Designing a nanobody against a BON domain-containing protein

The target, a BON domain-containing protein from an Armatimonadota bacterium: MGSWEDACLEAAVRQSLERDPNMAGSHIQIEVEAGRVCLRGFVRSTRQRERAFSVARNFGGTEGVEGDLLLTP

The starting nanobody, numbered sequentially rather than by an antibody scheme: QVQLVESGGGLVQAGGSLRLSCAASGSISSIVGMGWYRQAPGKERELVAAITIRGTIYYADSVKGRFTISRDNAKNTVYLQMNSLKPEDTAVYYCNFVDIDEGGGRYHLAYYWGKGTPVTVSS

Computed backbone of the complex, before any changes:
């Protein structure tokens, strides 16, 4: 609980997306508050959008995932 | 499988300075955060300072302006520079590393702790 735990979750989600070759070309901003992950930015496909939300949901400690990822093919 | 080694603690006069170091060894591939906690006798452990792999820094209000956290990515080492020390800073200081761990098809944050290094600030 607290901002440090949220900062660690944010860094973890960001690192996971950056290391995922299926996310190449995406530009995603990640904010976390009280375990709720917000994804905003741009993806290249609906598959990338689905992947980004899935990655965030797969972390233990995530209380929810929200946001808006705009499609820029 | 991760070993953390703290150093730099000791006895110091009020107003003095100490520099704590914590080095991680073992199988670490996904560090996302590093930090320092402290625990005085009879009190709960509290977060003092922390830094993410991306450079986001946190300080407890009681240490802002006096303590500085820094890191050396190449050495998997985190430092805490403690200046203008006060008797209320007396505690055992524990380093903490946060790593990404996979288990059961999900990701978890794994929190590793050092054994602690005592700091005593005398008036």
């Amino acid at each position: 609980m607290g901002s440090w735990e949220d900062a660690c979750l944010e860094a973890a989600v960001r690192q996971s997306l950056e290391r995922d070759p299926n996310m190449a070309g995406s530009h995603i901003q990640i904010e976390v508050e009280a375990g709720r992950v917000c994804l905003r930015g741009f993806v290249r496909s609906t598959r990338q959008r689905e992947r980004a939300f899935s990655v965030a949901r797969n972390f233990g400690g995530t209380e929810g995932v929200e946001g808006d990822l705009l499609l820029t093919p | 499988q991760v070993q953390l080694v703290e150093s730099g603690g000791g006895l110091v006069q009020a107003g003095g300075s100490l520099r704590l170091s914590c080095a991680a060894s073992g199988s670490i591939s996904s560090i996302v955060g590093m930090g320092w906690y402290r625990q005085a006798p009879g009190k709960e452990r509290e977060l003092v300072a922390a830094i993410t792999i991306r450079g986001t820094i946190y300080y407890a209000d009681s240490v802002k302006g006096r303590f500085t956290i820094s890191r050396d990515n190449a050495k998997n080492t985190v430092y805490l520079q403690m200046n203008s020390l006060k008797p209320e800073d007396t505690a055992v200081y524990y380093c903490n590393f946060v790593d990404i761990d996979e288990g059961g098809g999900r990701y978890h944050l794994a929190y590793y702790w050092g054994k602690g290094t005592p700091v005593t600030v005398s008036s």

All structures and binding outcomes here are computed predictions, not measurements.

1. The first candidate carries I100S in CDR3, where Ile100 packs against the target's Ala12 and Phe59. It is predicted to perform like the starting design, which remains the reference, the best design so far. Ser100 only grazes the target, and the binder's Tyr107 loses its backbone hydrogen bonds. The binder's Glu102 may compensate by reaching the target's Ser16 and Phe59.

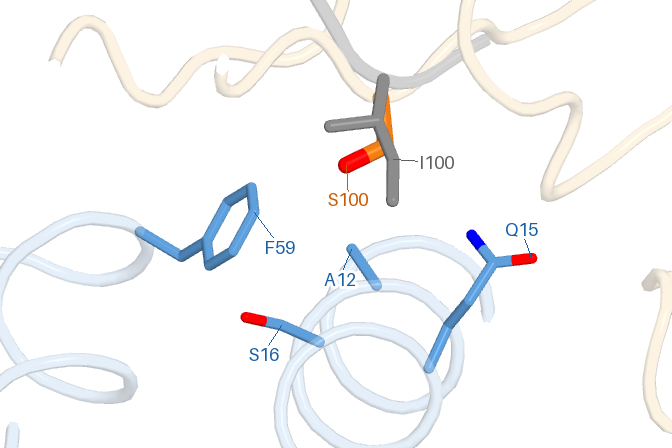
I100S, with the old side chain in gray, the new one in orange, and the target's Ala12, Gln15, Ser16 and Phe59 in blue. Each close-up shows one of several predicted models, with close polar atoms joined by dashes; a bond that most other predictions lack is treated as absent in the text.

2. I100K replaces the same isoleucine, again at the target's Ala12 and Phe59. Versus the reference, it is predicted to bind worse and is dropped. Lys100 keeps the packing and hydrogen-bonds to the target's Gln15 and Ser16, but sits near its Arg19. Repulsion between the positive charges probably outweighs the new bonds.

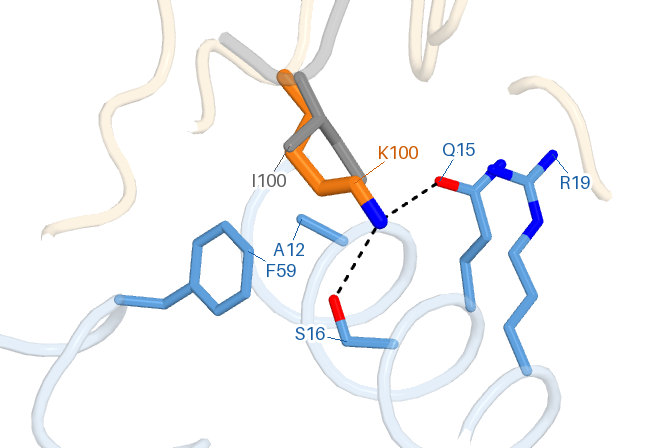
I100K beside the target's Ala12, Gln15, Ser16, Arg19 and Phe59.

3. Next comes R54Y/R106T. In CDR2, Arg54 packs on the target's Ala11 and Arg14 and forms a salt bridge with Glu18, while Arg106 in CDR3 brushes the target's Arg57 and Asn58. The pair is predicted to stabilize binding greatly and becomes the reference. Tyr54 lies against the target's Ala11, Arg14, Gln15 and Glu18, hydrogen-bonding to Glu18 and the Gln15 backbone. Thr106 makes little contact. A broad, neutral ring plausibly adds packing while relieving repulsion from Arg14, although the two edits are not separated here.

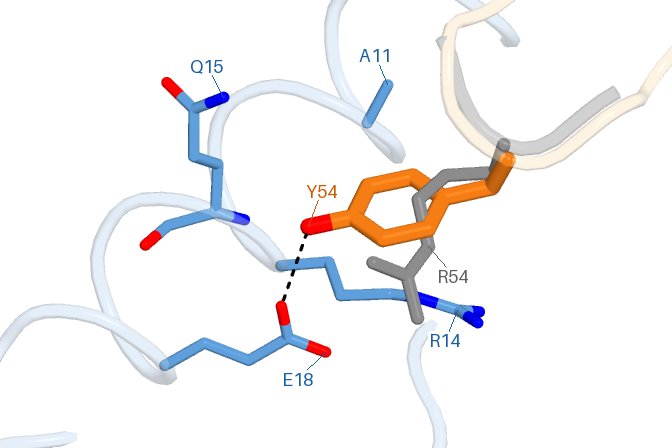
R54Y with the target's Ala11, Arg14, Gln15 and Glu18.

4. This candidate combines Y58K/I100D/Y107H/A110Y. Tyr58 in CDR2 rests on the target's Trp4, and Ile100 on Ala12 and Phe59. In CDR3, Tyr107 packs on the target's Asn58 and Phe59 and forms backbone-to-backbone hydrogen bonds with Asn58 and Gly60, while Ala110 has no lasting contact. The modelled complex is likely tighter, so all four edits enter the reference. Asp100 and His107 preserve their predecessors' contacts, Lys58 bonds to the backbone of the target's Gly2, and Tyr110 stays free. The binder's Ile53 and Leu109 gain packing on the target's Gln15 and Leu9, respectively, though Ser29 loses its bond to Arg19. No single edit can be credited.

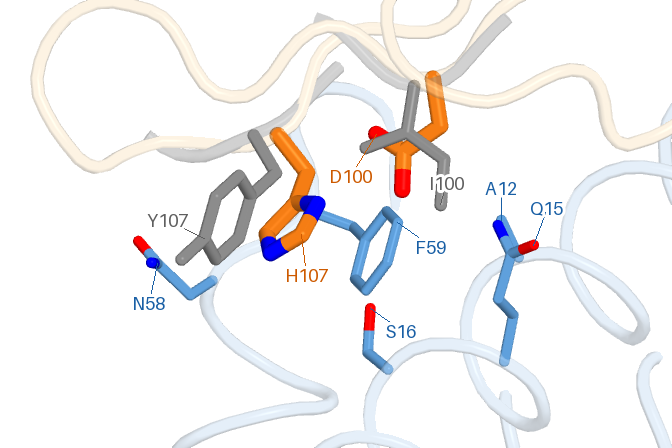
Y107H and I100D near the target's Ala12, Gln15, Ser16, Asn58 and Phe59.

5. Y111D changes a CDR3 tyrosine that lightly touches the target's Trp4, Glu5 and Cys8. This binder is predicted to outperform the reference and takes its place. Asp111 has no steady contact, and hydrogen bonding to the target's Arg19 passes from the binder's Ser30 to its Ser29 backbone. These contacts do not explain the gain.

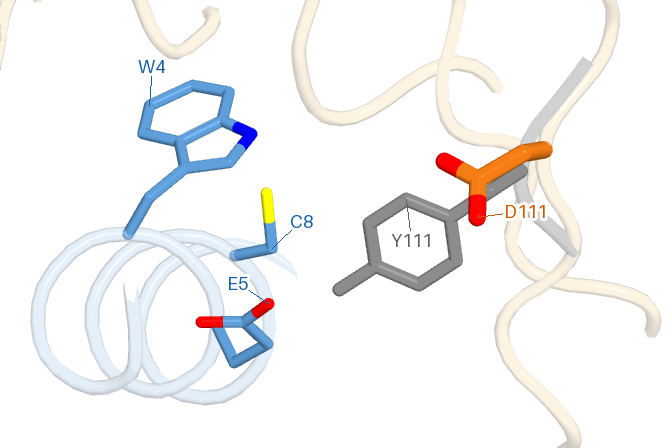
Y111D near the target's Trp4, Glu5 and Cys8.

6. I28L/D101V alters a CDR1 residue and a CDR3 residue, neither in steady contact with the target. It is expected to bind about as well as the reference, which stays. The replacements also remain free. Elsewhere, Ser30 takes over the bond to the target's Arg19 and the binder's Asp100 and His107 lose some packing, apparently at little net cost.

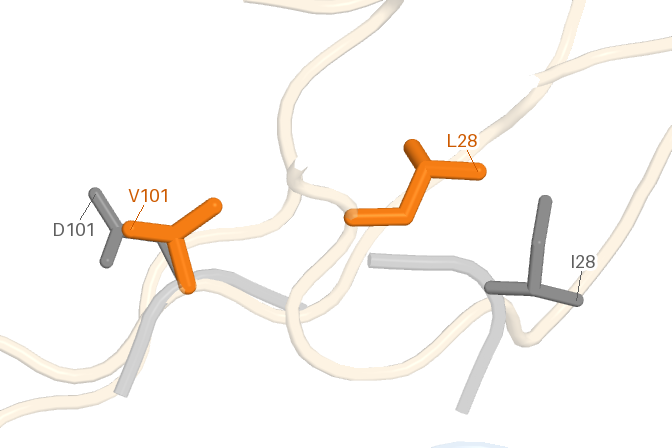
I28L and D101V, with the old binder laid onto the new pose and no target residue close enough to draw.

7. I28L now appears alone, at a position without a lasting target contact. The prediction is neutral for binding, and the edit is not kept. The binder's Ser30 gains a bond to the target's Arg19, but Leu28 stays off the interface, where exchanging similar hydrophobic side chains probably matters little.

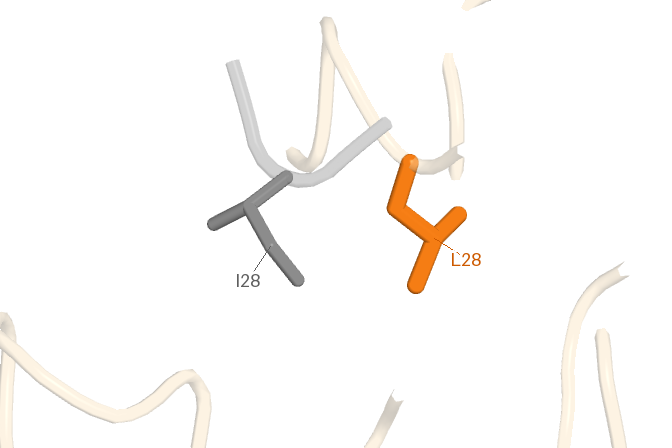
I28L, with no target residue close enough to draw.

8. Y54V replaces the tyrosine that spans the target's Ala11, Arg14, Gln15 and Glu18. The predicted complex is likely much looser, so Tyr54 stays. Val54 reaches only Ala11 and Arg14 and forms neither hydrogen bond, and the binder's Val32 and Leu47 also lose packing. This single edit suggests that the tyrosine's reach and hydrogen bonding support the wider interface.

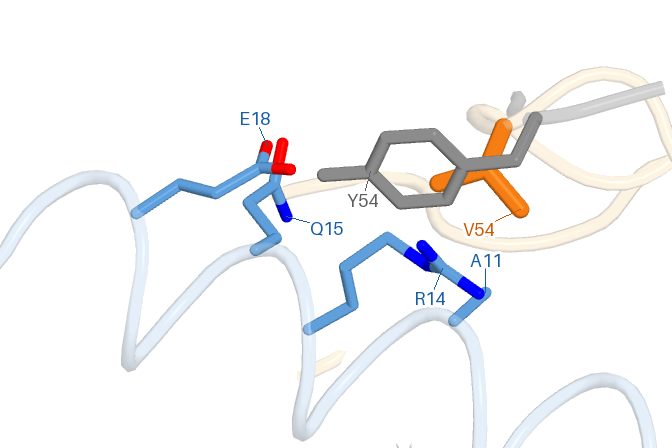
Y54V with the target's Ala11, Arg14, Gln15 and Glu18.

9. In I31V/I53V/Y54P/E102D, the binder's Ile31 grazes the target's Gln15, Ile53 packs on it, Tyr54 covers the patch from Ala11 to Glu18, and Glu102 has no steady partner. The candidate is predicted to fall far below the reference and is discarded. Pro54 retains only Ala11 and Val53 lets go of Gln15, while the other two positions change little. Given Y54V, losing the tyrosine is a likely contributor.

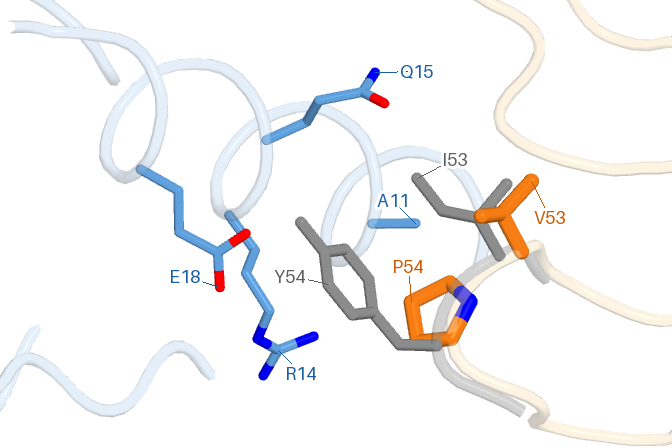
Y54P and I53V near the target's Ala11, Arg14, Gln15 and Glu18.

10. I28L/G103I edits CDR1 and CDR3 at positions with no persistent target contact. Predicted binding is about equal to that of the reference, which stands. Neither new side chain engages the target, so the added hydrophobic bulk seems to have nothing to pack against.

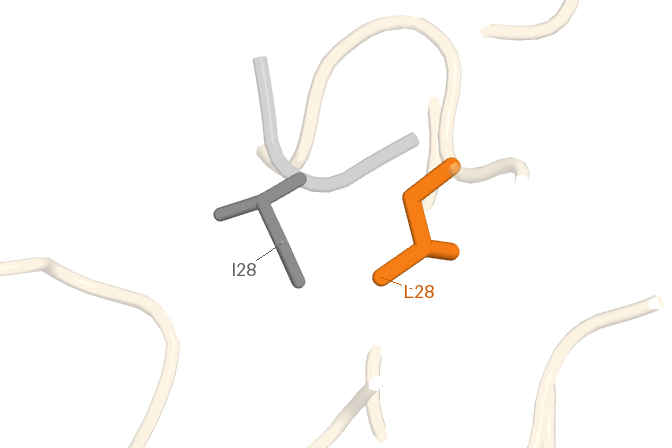
I28L, with the old binder laid onto the new pose and no target residue within drawing range.

11. T106R/H107L changes two CDR3 neighbors. Thr106 skims the target's Asn58 and Gly60, while His107 bonds to their backbones and packs on Asn58 and Phe59. The pair is predicted to destabilize binding and is not retained. Arg106 finds no steady partner, and Leu107 merely brushes Asn58. Backbone bonds need no particular side chain, but the ring may help position the loop to form them.

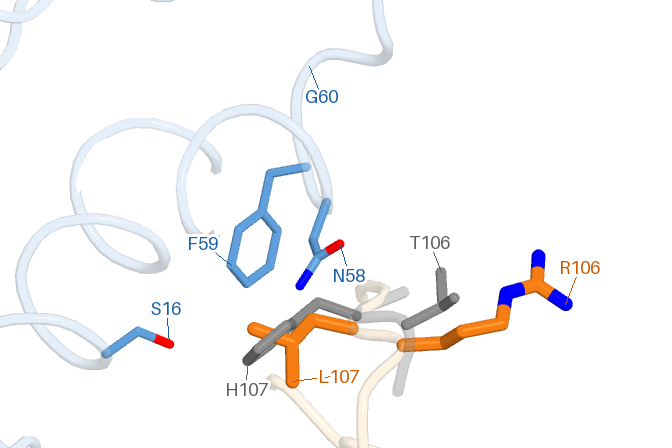
H107L and T106R near the target's Ser16, Asn58, Phe59 and Gly60.

12. This candidate carries S30P/Y54K/T56H/G105S. Besides Tyr54 on its helical patch, it replaces light contacts: Ser30 with the target's Gln15 and Arg19, Thr56 with Trp4 and Ala7, and Gly105 with Asn58. The modelled complex is likely far looser, and the reference holds. Pro30 packs on the target's Arg19, His56 reaches Met1, and Ser105 still grazes Asn58. Lys54 touches Ala11 and Arg14 and forms a salt bridge with Glu18, but misses Gln15. As with the original arginine, charge pairing seems a poor substitute for the ring, though the other edits may contribute.

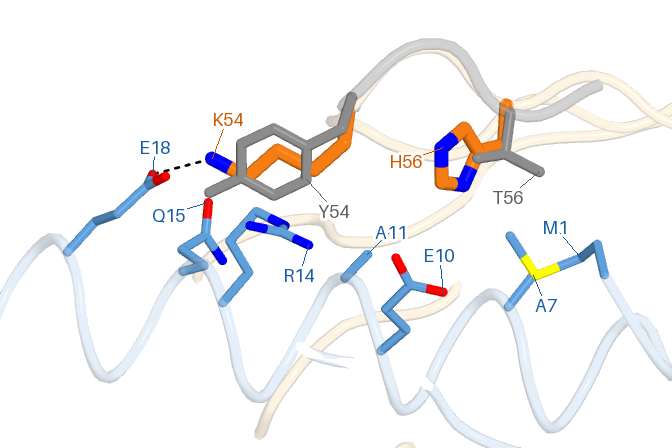
Y54K and T56H near the target's Met1, Ala7, Ala11, Arg14, Gln15 and Glu18.

13. V32A shortens a CDR1 residue that packs on the target's Ala11 and Ala12. It is predicted to underperform the reference, so Val32 stays. Ala32 touches only Ala12, and a new bond from the binder's Ile31 backbone to the target's Gln15 does not make up the difference. Small target side chains probably need the valine's bulk to fill the space above them.

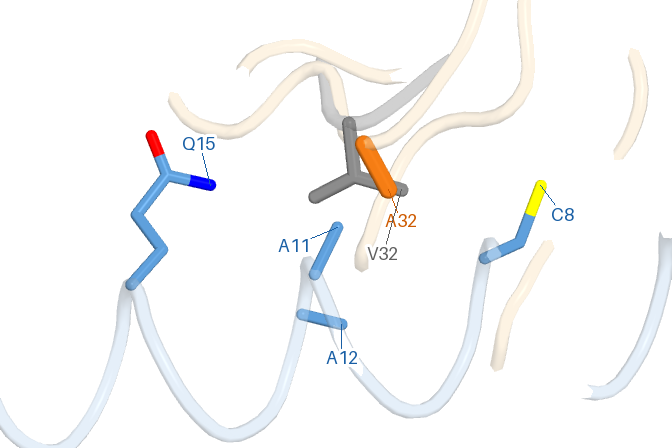
V32A with the target's Cys8, Ala11, Ala12 and Gln15.

14. I28L/H108Y pairs the non-contacting Ile28 position with His108, a CDR3 residue that just reaches the target's Gly60. Versus the reference, it is expected to bind about equally well and is not adopted. Leu28 stays free, Tyr108 packs on Gly60, and the binder's Ser30 bonds to the target's Arg19. These extra contacts apparently add little.

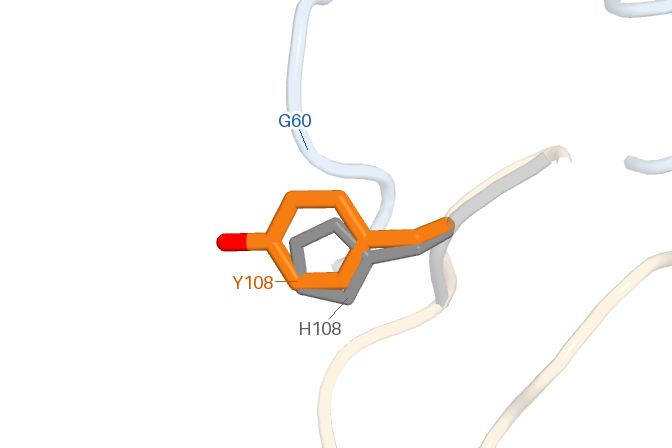
H108Y beside the target's Gly60.

15. V98F/D100T/H107W/H108S reworks CDR3. Val98 packs on the target's Cys8, Asp100 on Ala12 and Phe59, His107 holds the Asn58 to Gly60 stretch, and His108 grazes Gly60. The set is predicted to be strongly destabilizing for binding and is dropped. Phe98 and Thr100 keep the same partners, and Ser108 brushes the target's Phe59. Trp107 extends its packing to the target's Arg51 and Val55 but lacks both backbone bonds. The larger rings may displace the loop, although no edit is isolated.

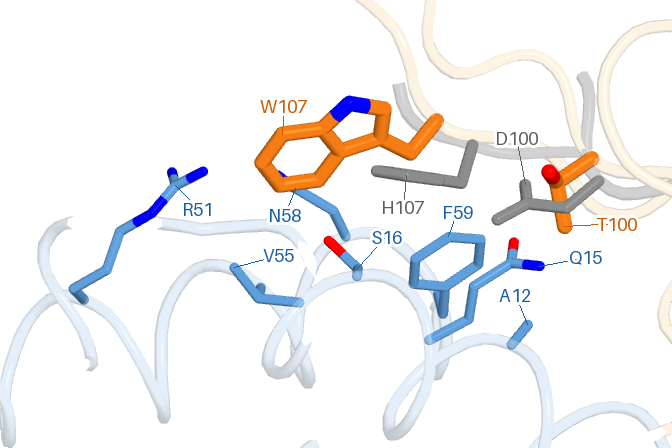
H107W and D100T near the target's Ala12, Arg51, Val55, Asn58 and Phe59.

16. S29Y/S30L/N96Y/G105T spans CDR1 and CDR3. The Ser29 backbone bonds to the target's Arg19, while Ser30 lightly touches Gln15 and Arg19, Asn96 grazes Trp4, and Gly105 grazes Asn58. The predicted complex is likely much looser, leaving the reference unchanged. Leu30 packs on the target's Gln15 and Arg19, Tyr96 packs on and bonds to Trp4, and Thr105 changes little. However, Tyr29 loses contact, and the binder's Leu47, Asp100 and Leu109 each lose a packing partner. The added bulk may disturb the existing fit.

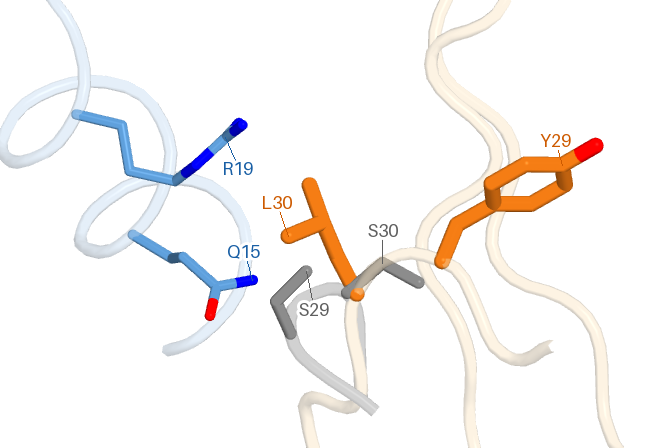
S30L and S29Y near the target's Gln15 and Arg19.

The best design overall is candidate 5, which carries R54Y/Y58K/I100D/R106T/Y107H/A110Y/Y111D and is predicted to bind far better than the start, with a confidently modelled interface. Its sequence is: QVQLVESGGGLVQAGGSLRLSCAASGSISSIVGMGWYRQAPGKERELVAAITIYGTIKYADSVKGRFTISRDNAKNTVYLQMNSLKPEDTAVYYCNFVDDDEGGGTHHLYDYWGKGTPVTVSS

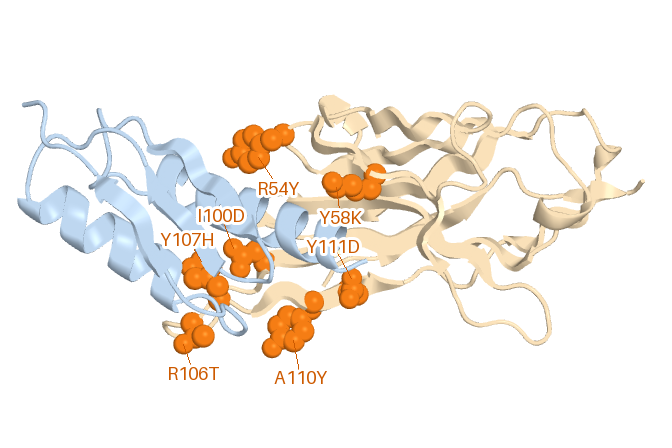
The final complex, with the target in pale blue, the binder in pale orange, and side chains that differ from the start as orange spheres.

The predictions favor a binder that covers the target's helical face from Trp4 to Arg19 and holds the Asn58 to Gly60 stretch. The clearest preference is for tyrosine at binder position 54, packing across the target's Ala11, Arg14, Gln15 and Glu18 while hydrogen-bonding to the last two. Position 32 favors valine over alanine against the target's Ala11 and Ala12. Around these, the binder's Leu47, Ala50, Thr52 and Lys58 meet the target's Trp4, Ile53 meets Gln15, and Val98 and Leu109 cover Cys8.

At binder position 107, histidine or tyrosine can combine ring packing on the target's Phe59 with backbone bonds to Asn58 and Gly60. Position 100 tolerates isoleucine, serine or aspartate, and position 111 favors aspartate over tyrosine for reasons the contacts leave open. The predictions argue against shrinking residue 54 or 32, against lysine at 100 near the target's Arg19 and, less certainly, against a positive charge at 54 or leucine or tryptophan at 107. Extra contacts bring no assured gain in predicted binding, especially when existing ones are lost.